Fitting a nanobody to archaeal Rpo11

How does a binder hold a surface that mixes greasy side chains, charges and exposed backbone? That is the problem posed by this site on Rpo11, a subunit of the archaeal DNA-directed RNA polymerase. Strands lie beside helices, and covering their nonpolar parts means displacing water from nearby polar groups, which then need new partners.

The target sequence is: MPEMELRPISVTDNELEVEVIGENETILNPLKVRLLLDDDVELAEYIIEHPFLSNPKIFMRTRKGDATKALTRALKALQKEYKDFEKAFEDAVPTEQKE

The starting nanobody (VHH) is: QVQLVESGGGLVQAGGSLRLSCAASGNIYSFKIMGWYRQTPGSQRELVATIVRAPGGSAGNTNYVDSVKGRFTISGDNAKNTVYLQMSSLKPEDTAVYYCNLVNLGISLDFDDEYWGQGTQVTVSS

All structures and binding changes here come from computer prediction, with nothing measured in the lab. Residues are numbered sequentially along each chain, without an antibody numbering scheme.

All three of the nanobody's binding loops take part at the start. In CDR1, Phe31 lies against the target's stretch from Glu5 to Pro8, while Val52 in CDR2 meets target Pro8 and Val11. CDR3 pairs its backbone with target Glu3, Met4 and Leu6 and reaches the helix carrying Lys76 and Gln79. Every swap is in the nanobody, and each variant is compared with the parent sequence, meaning the best design so far.

Q: What happens with Ile33 to Leu in CDR1 and Ser108 to Tyr in CDR3?

A: Predicted binding is much weaker. Ile33 rests against target Thr68, and the backbone of Ser108 hydrogen-bonds to target Gln79. The variant has no reliable bound structure, so altered branching at 33 and added bulk at 108 are only possible causes.

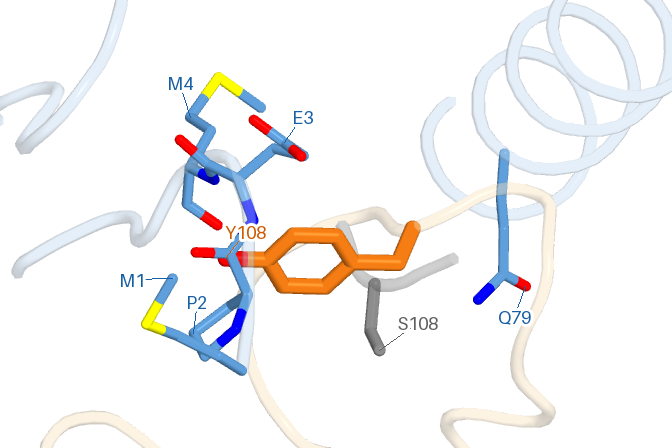
Ser108 to Tyr is overlaid on the parent pose, with the old side chain gray, the new one orange and target residues, including Pro2, Met4 and Gln79, blue. Each close-up shows one of several predicted models, with close polar atoms joined by dashes; the discussion ignores those that don't recur across predictions.

Q: How about Ile107 to Leu, Ser108 to Thr and Phe111 to Tyr, all in CDR3?

A: The predicted effect is negative. In the parent sequence, Ile107 pairs with the backbone of target Glu3 and Met4, while the backbones of Ser108 and Phe111 bond to target Gln79. Each swap is chemically modest, yet together they leave the nanobody's placement uncertain.

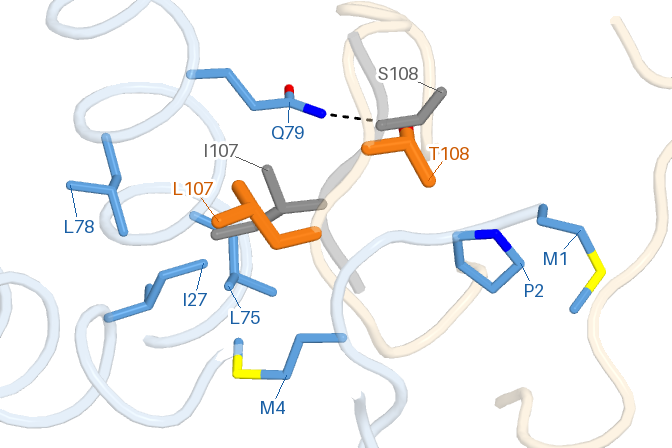
Ile107 to Leu and Ser108 to Thr are shown with target Met4, Leu75, Leu78 and Gln79.

Q: What if CDR3 takes Leu105 to Ile and Leu109 to Tyr?

A: Predicted affinity is far lower. Leu105 pairs its backbone with target Leu6 and covers Pro8, and Leu109 lies against target Glu3 and Tyr82. No dependable new contacts emerge. Branching closer to the backbone at 105 might crowd the pairing, but the tyrosine could also be responsible.

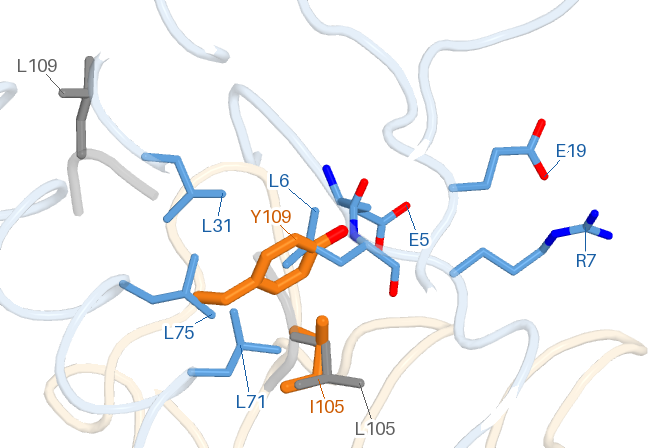
Leu109 to Tyr and Leu105 to Ile are overlaid on the parent pose, with target Glu5, Leu6, Arg7 and Leu75.

Q: What comes of Ser30 to Leu in CDR1 with Leu109 to Pro?

A: The modelled interaction gets much weaker. Ser30 had offered a backbone hydrogen bond to target Glu5, and the variant cannot be placed with confidence. Proline restricts the backbone and lacks an amide hydrogen, so it may distort CDR3.

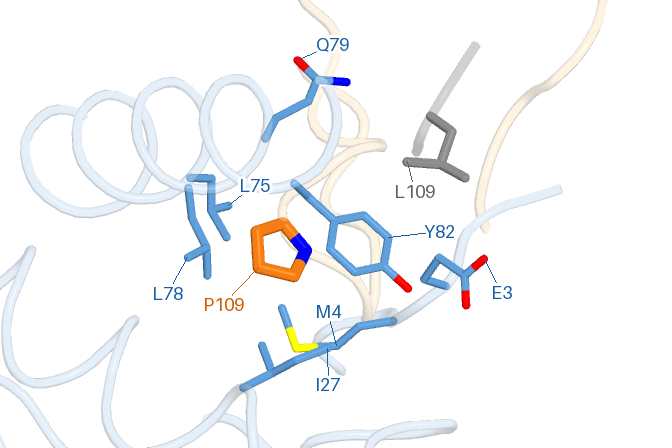
Leu109 to Pro is overlaid on the parent pose, with target Glu3, Gln79 and Tyr82.

Q: How does Phe31 to Tyr fare alongside Ile107 to Leu?

A: Predicted binding is stronger, and this variant becomes the parent sequence. Tyr31 stays against target Leu6, Arg7 and Pro8 and adds a hydrogen bond to Arg7, as suits a ring with a polar tip. Leu107 keeps its backbone pairing and its contacts with target Met4 and Leu78, trading Leu75 for Ile27, Gln79 and Tyr82. The earlier loss involving Leu107 may therefore have come from its companion swaps.

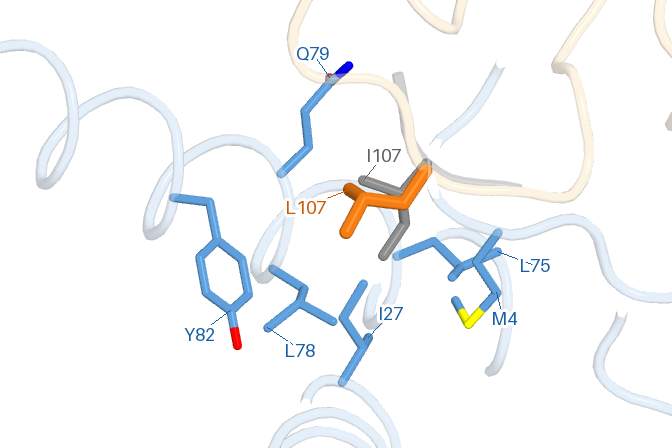
Ile107 to Leu is shown among target Met4, Ile27, Leu75, Leu78, Gln79 and Tyr82.

Q: What do Leu109 to Ala and Asp112 to Gly do in CDR3?

A: The pair is predicted to be very harmful. It removes both the leucine that leans on target Glu3 and Tyr82 and a salt bridge from Asp112 to target Lys83. Without a trustworthy model of the complex, neither loss can be singled out.

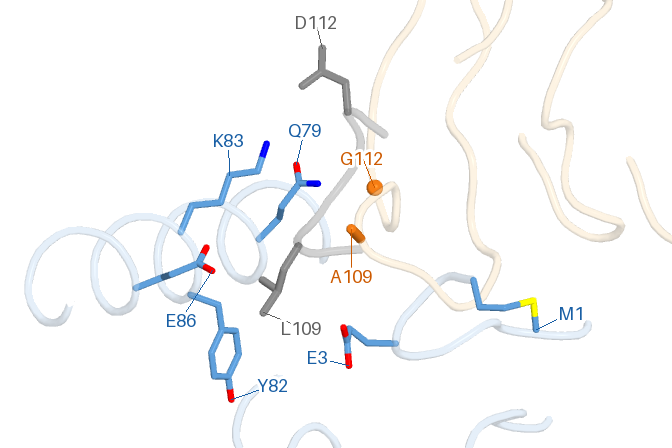
Leu109 to Ala and Asp112 to Gly are overlaid on the parent pose, with target Glu3, Tyr82 and Lys83.

Q: And Ile33 to Pro, Ser108 to Asn and Leu109 to Ile?

A: Predicted affinity is much lower. The old residues touch target Thr68, Gln79 and Tyr82 respectively, and the new ones have no settled placement. Proline could disturb the strand leaving CDR1, though all three positions have figured in earlier losses.

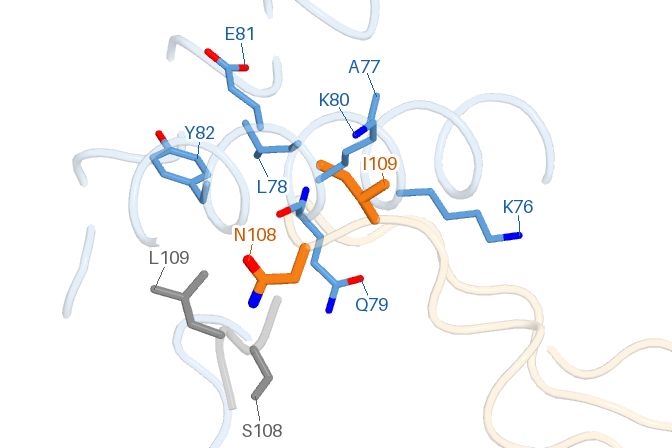
Leu109 to Ile and Ser108 to Asn are overlaid on the parent pose, with target Lys76 through Tyr82.

Q: What about Tyr29 to Phe and Lys32 to Gly in CDR1, plus Asp112 to Gly?

A: The set is predicted to be about neutral and is not carried forward. Phe29 touches target Pro2 as tyrosine did, and position 32 has no lasting contact either way. The bridge to target Lys83 and Tyr31's bond to target Arg7 disappear, while nanobody Asp113 gains contact with target Lys76. Since Gly112 is tolerated here, Ala109 looks the likelier cause of that earlier pair's loss.

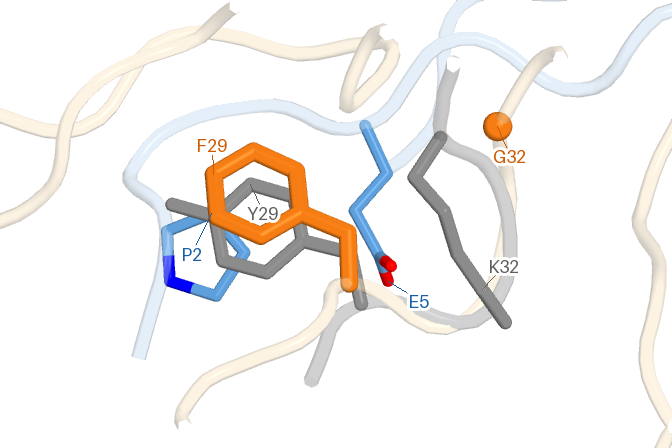
Tyr29 to Phe and Lys32 to Gly are shown with target Pro2 and Glu5.

Q: What follows from Ile33 to Thr, Asp112 to Asn and Asp113 to Tyr?

A: The predicted effect is strongly negative, with no clear binding arrangement. Threonine brings a hydroxyl to the nonpolar contact with target Thr68. The other swaps strip negative charge from CDR3 near target Lys76 and Lys83, and either change could matter.

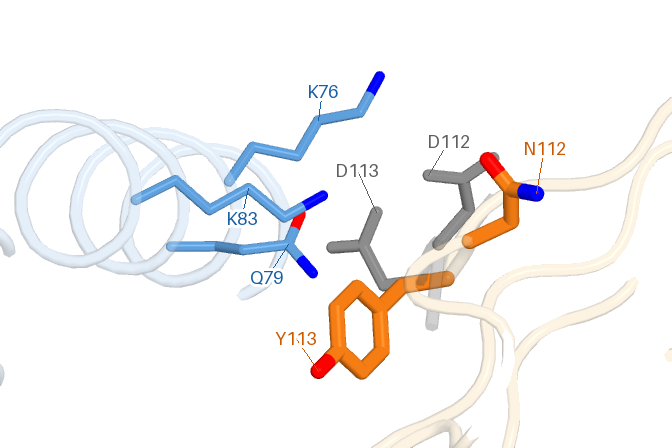
Asp113 to Tyr and Asp112 to Asn are overlaid on the parent pose, with target Lys76, Gln79 and Lys83.

Q: How does CDR3 respond to Leu109 to Ala with Asp110 to Arg?

A: Predicted binding is far weaker, and the bound geometry is unresolved. Asp110 has no consistent target partner, although reversing its charge could affect the loop. Another loss with Ala109 suggests that a methyl group is too little there.

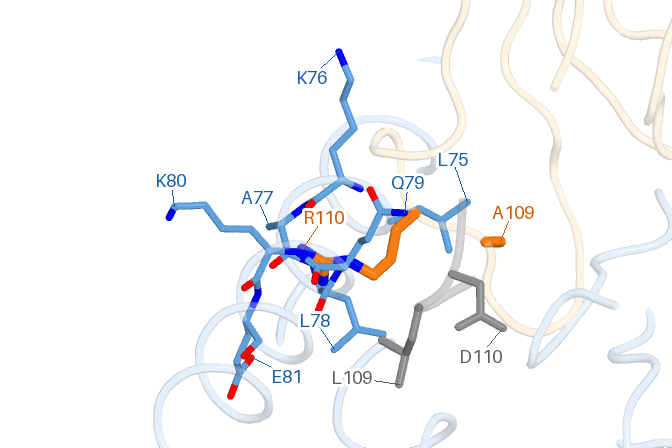
Leu109 to Ala and Asp110 to Arg are overlaid on the parent pose, with target Leu75 through Glu81.

Q: What happens with Arg53 to Ile in CDR2, plus Asp112 to Gly and Glu114 to Asp in CDR3?

A: Predicted affinity is higher, and all three swaps enter the parent sequence. Glu114 formed a salt bridge with target Lys76, whereas the shorter Asp114 bridges both Lys69 and Lys76 and touches Thr72. Gly112 gives up target Lys83, and position 53 has no regular contact before or after. Elsewhere, nanobody Ile33 gains target Pro8 and nanobody Asn61 bonds to the backbone of target Ile9, while Leu107 loses its pairing with target Glu3. Glycine's flexibility may help the acid settle between the lysines, but the gain belongs to the set.

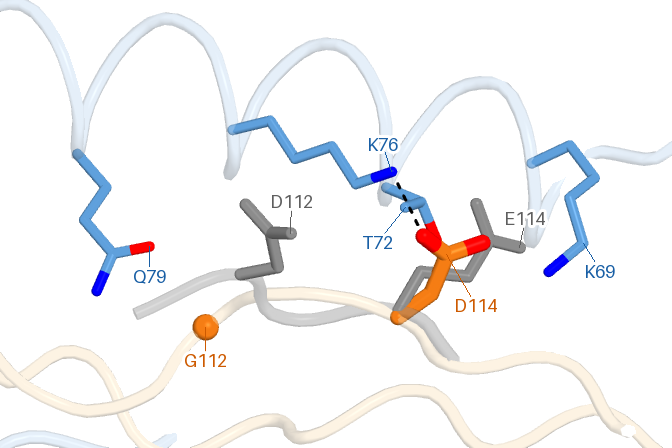
Glu114 to Asp and Asp112 to Gly are shown with target Lys69, Thr72 and Lys76, the old binder overlaid on the new pose.

Q: What about Ile33 to Thr with Pro55 to Gly in CDR2?

A: The modelled interaction gets far weaker, leaving no credible pose. Ile33 now sits against target Pro8 and Thr68, whereas Pro55 only grazes target Glu5. That points toward lost nonpolar packing at 33, though glycine could also loosen CDR2.

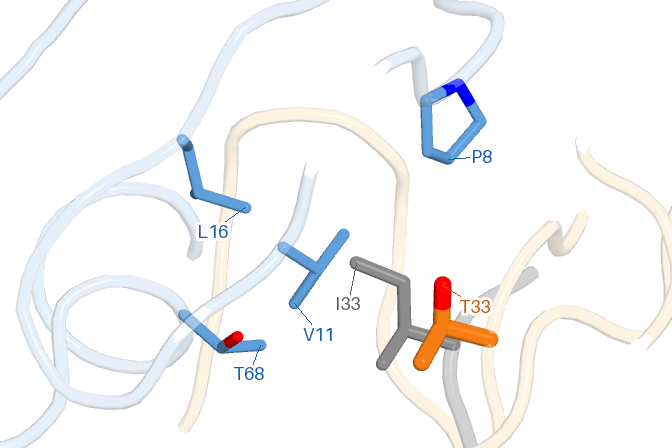
Ile33 to Thr is overlaid on the parent pose, with target Pro8, Val11, Leu16 and Thr68.

Q: What do Gly106 to Asn and Leu107 to Trp do in CDR3?

A: They are predicted to be harmless but bring no clear gain, so the parent sequence stays. Position 106 still only brushes the target. Trp107 keeps the backbone pairing with target Met4, loses Leu6 and spreads over Met1, Pro2, Leu78, Gln79 and Tyr82. There appears to be room for a large ring, but the wider contact does not raise predicted affinity.

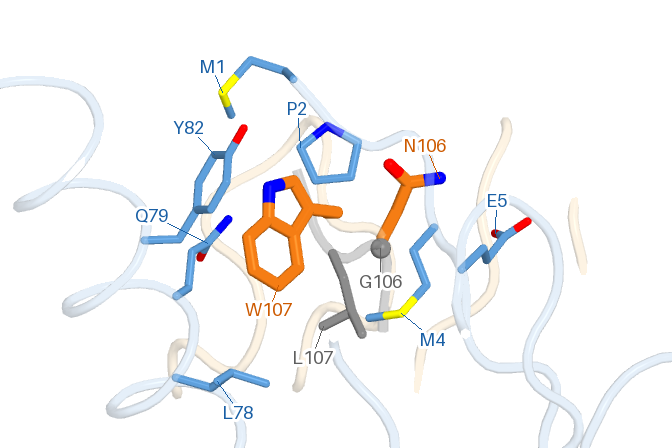
Leu107 to Trp and Gly106 to Asn are shown with target Pro2, Met4, Leu78 and Tyr82.

Q: How do Asn104 to Gly and Gly112 to Arg fare in the same loop?

A: Predicted binding is weaker. Position 104 has no stable target contact in either form, but the nanobody docks differently. Where Gly112 skimmed target Leu75 and Lys76, Arg112 meets target Ser10, Glu17 and Phe59. A positive charge may be unwelcome beside the helix's lysines, and the new salt bridge to Glu17 apparently does not compensate.

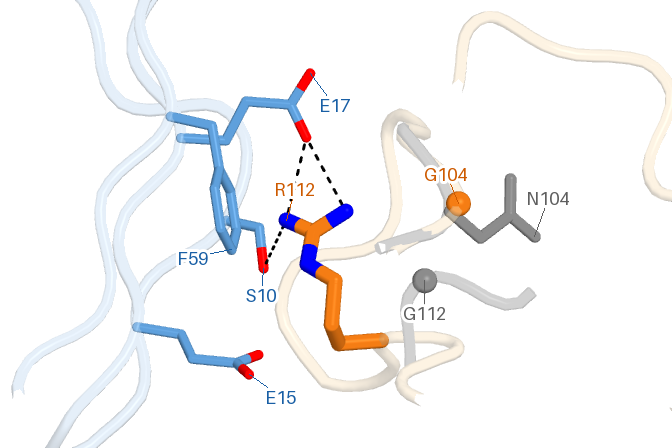
Gly112 to Arg and Asn104 to Gly are shown with target Ser10, Glu17 and Phe59, the old binder overlaid on the new pose.

Q: What if Val103 to Glu in CDR3 accompanies two reversions, Tyr31 to Phe and Gly112 to Asp?

A: The predicted effect is strongly negative. Val103 made only light contact, whereas Glu103 bonds to target Lys69 and Thr72, and Asp112 regains target Lys83. But the nanobody shifts: position 31 loses target Glu5 and Arg7, Leu105 leaves target Pro8, and framework Asn61 and Asn63 lose hydrogen bonds to target Ile9 and Asp13. The salt bridges seem to come at the expense of the fit along the strand.

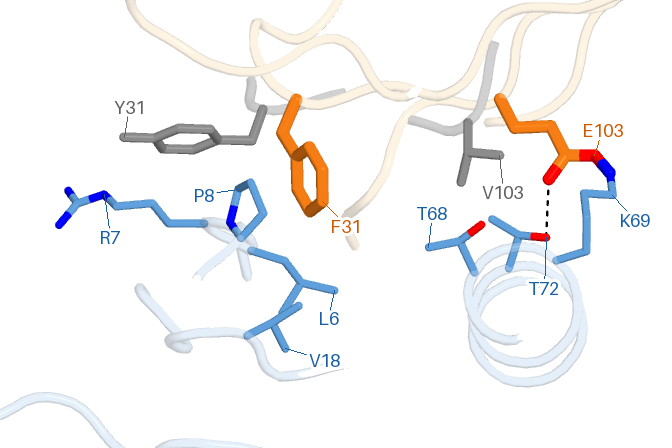
Tyr31 to Phe and Val103 to Glu are shown with target Arg7, Pro8, Lys69 and Thr72.

Q: What comes of Ser30 to Thr with Leu105 to Glu?

A: Predicted affinity is much lower, and no convincing complex emerges. Ser30 has only glancing contact with target Glu5, while Leu105 covers target Leu6 and Pro8. Burying a charge against those nonpolar residues is plausibly the greater cost.

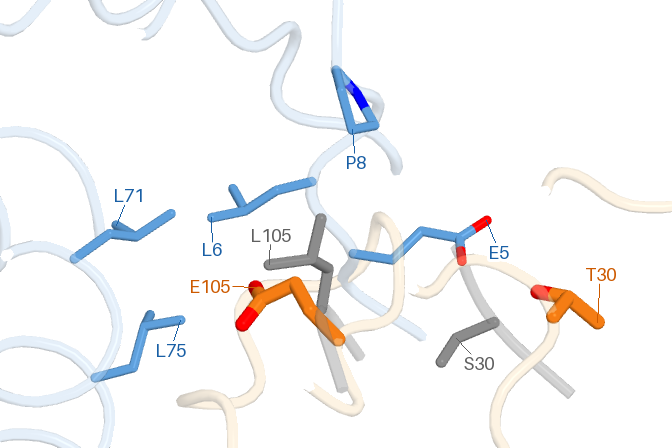
Leu105 to Glu and Ser30 to Thr are overlaid on the parent pose, with target Glu5, Leu6 and Pro8.

Q: And Leu109 to Phe with Asp113 to Glu?

A: The modelled interaction gets stronger, making this the parent sequence. Phe109 keeps leucine's backbone hydrogen bond to target Gln79, and position 113 goes from faint contact to none that persists. Nanobody Ile33, Ser108 and Asp110 gain target Val11, Pro2 and Gln79 respectively, while Asp114 loses its bridge to target Lys76. The swapped residues' own contacts do not explain the gain, which may reflect an adjustment of the loop.

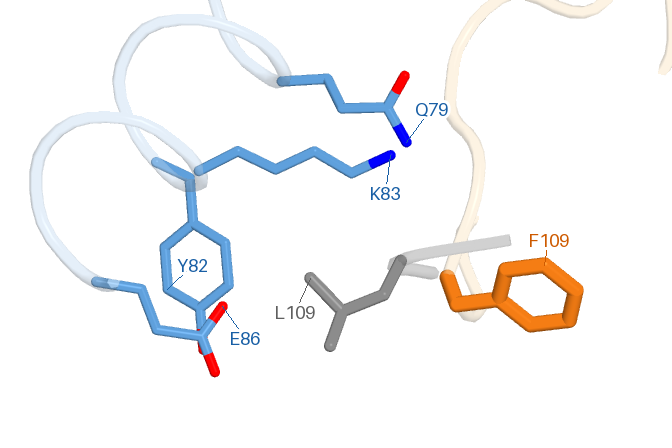
Leu109 to Phe is shown with target Gln79, Tyr82, Lys83 and Glu86.

Q: What happens with Pro55 to Leu and Val103 to Thr?

A: The pair is predicted to be very harmful, and its placement is uncertain. Val103 rests on target Thr68, while Pro55 only skims target Glu5. Threonine resembles valine in shape, so its polarity may be the problem, though losing proline could also reshape CDR2.

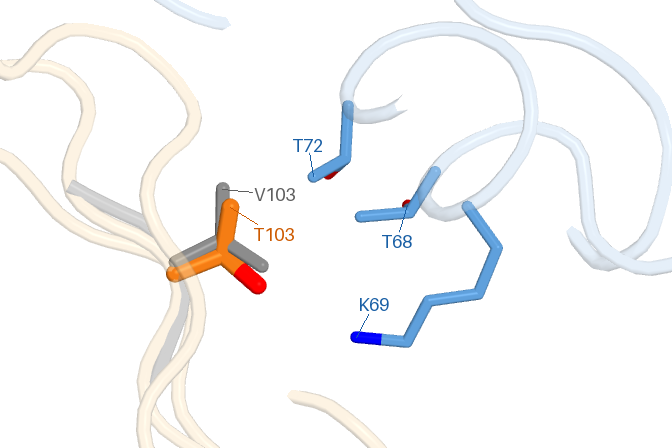
Val103 to Thr is overlaid on the parent pose, with target Thr68, Lys69 and Thr72.

The best design overall carries Phe31 to Tyr, Arg53 to Ile, Ile107 to Leu, Leu109 to Phe, Asp112 to Gly, Asp113 to Glu and Glu114 to Asp. Its predicted binding is far stronger than the starting nanobody's, and its interface is modelled with confidence.

Its sequence is: QVQLVESGGGLVQAGGSLRLSCAASGNIYSYKIMGWYRQTPGSQRELVATIVIAPGGSAGNTNYVDSVKGRFTISGDNAKNTVYLQMSSLKPEDTAVYYCNLVNLGLSFDFGEDYWGQGTQVTVSS

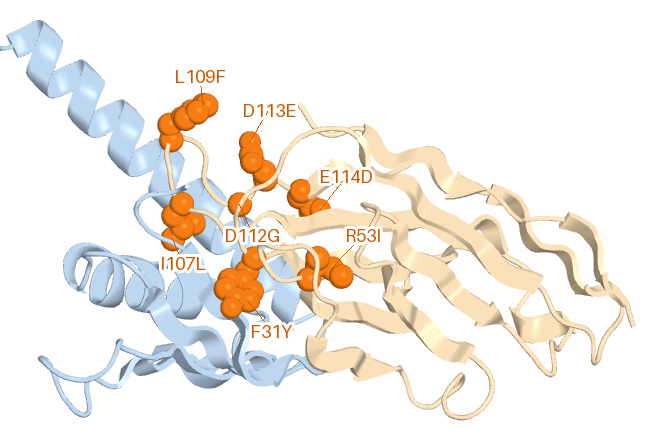
The final complex shows the target in pale blue and the nanobody in pale orange, with side chains that differ from the start as orange spheres.

So what does this target want? The swaps always came in groups, so preferences at single positions are inferences. Along the strand, the predictions favor backbone pairing from nanobody Leu105 and Leu107 to target Leu6 and Met4, backed by nonpolar side chains, with some freedom of size at 107. They favor Tyr31 over target Arg7 and Pro8, and nonpolar Ile33 and Val103 against target Thr68.

Along the helix, the predictions favor Phe111 against target Leu75 and Leu78, a bulky Phe109 whose backbone bonds to target Gln79, a flexible Gly112 and a short acid at 114 facing target Lys69. The nanobody's polar Tyr37, Asn61, Asn63 and Asn101 add hydrogen bonds.

The predictions argue against polar replacements at 103, a charge at 105, alanine or proline at 109 and arginine at 112. Every variant that changed Ile33, Leu105 or Ser108 also has weaker predicted binding. Extra salt bridges appear to be a poor trade when they move the nanobody out of its fit along the target's strand.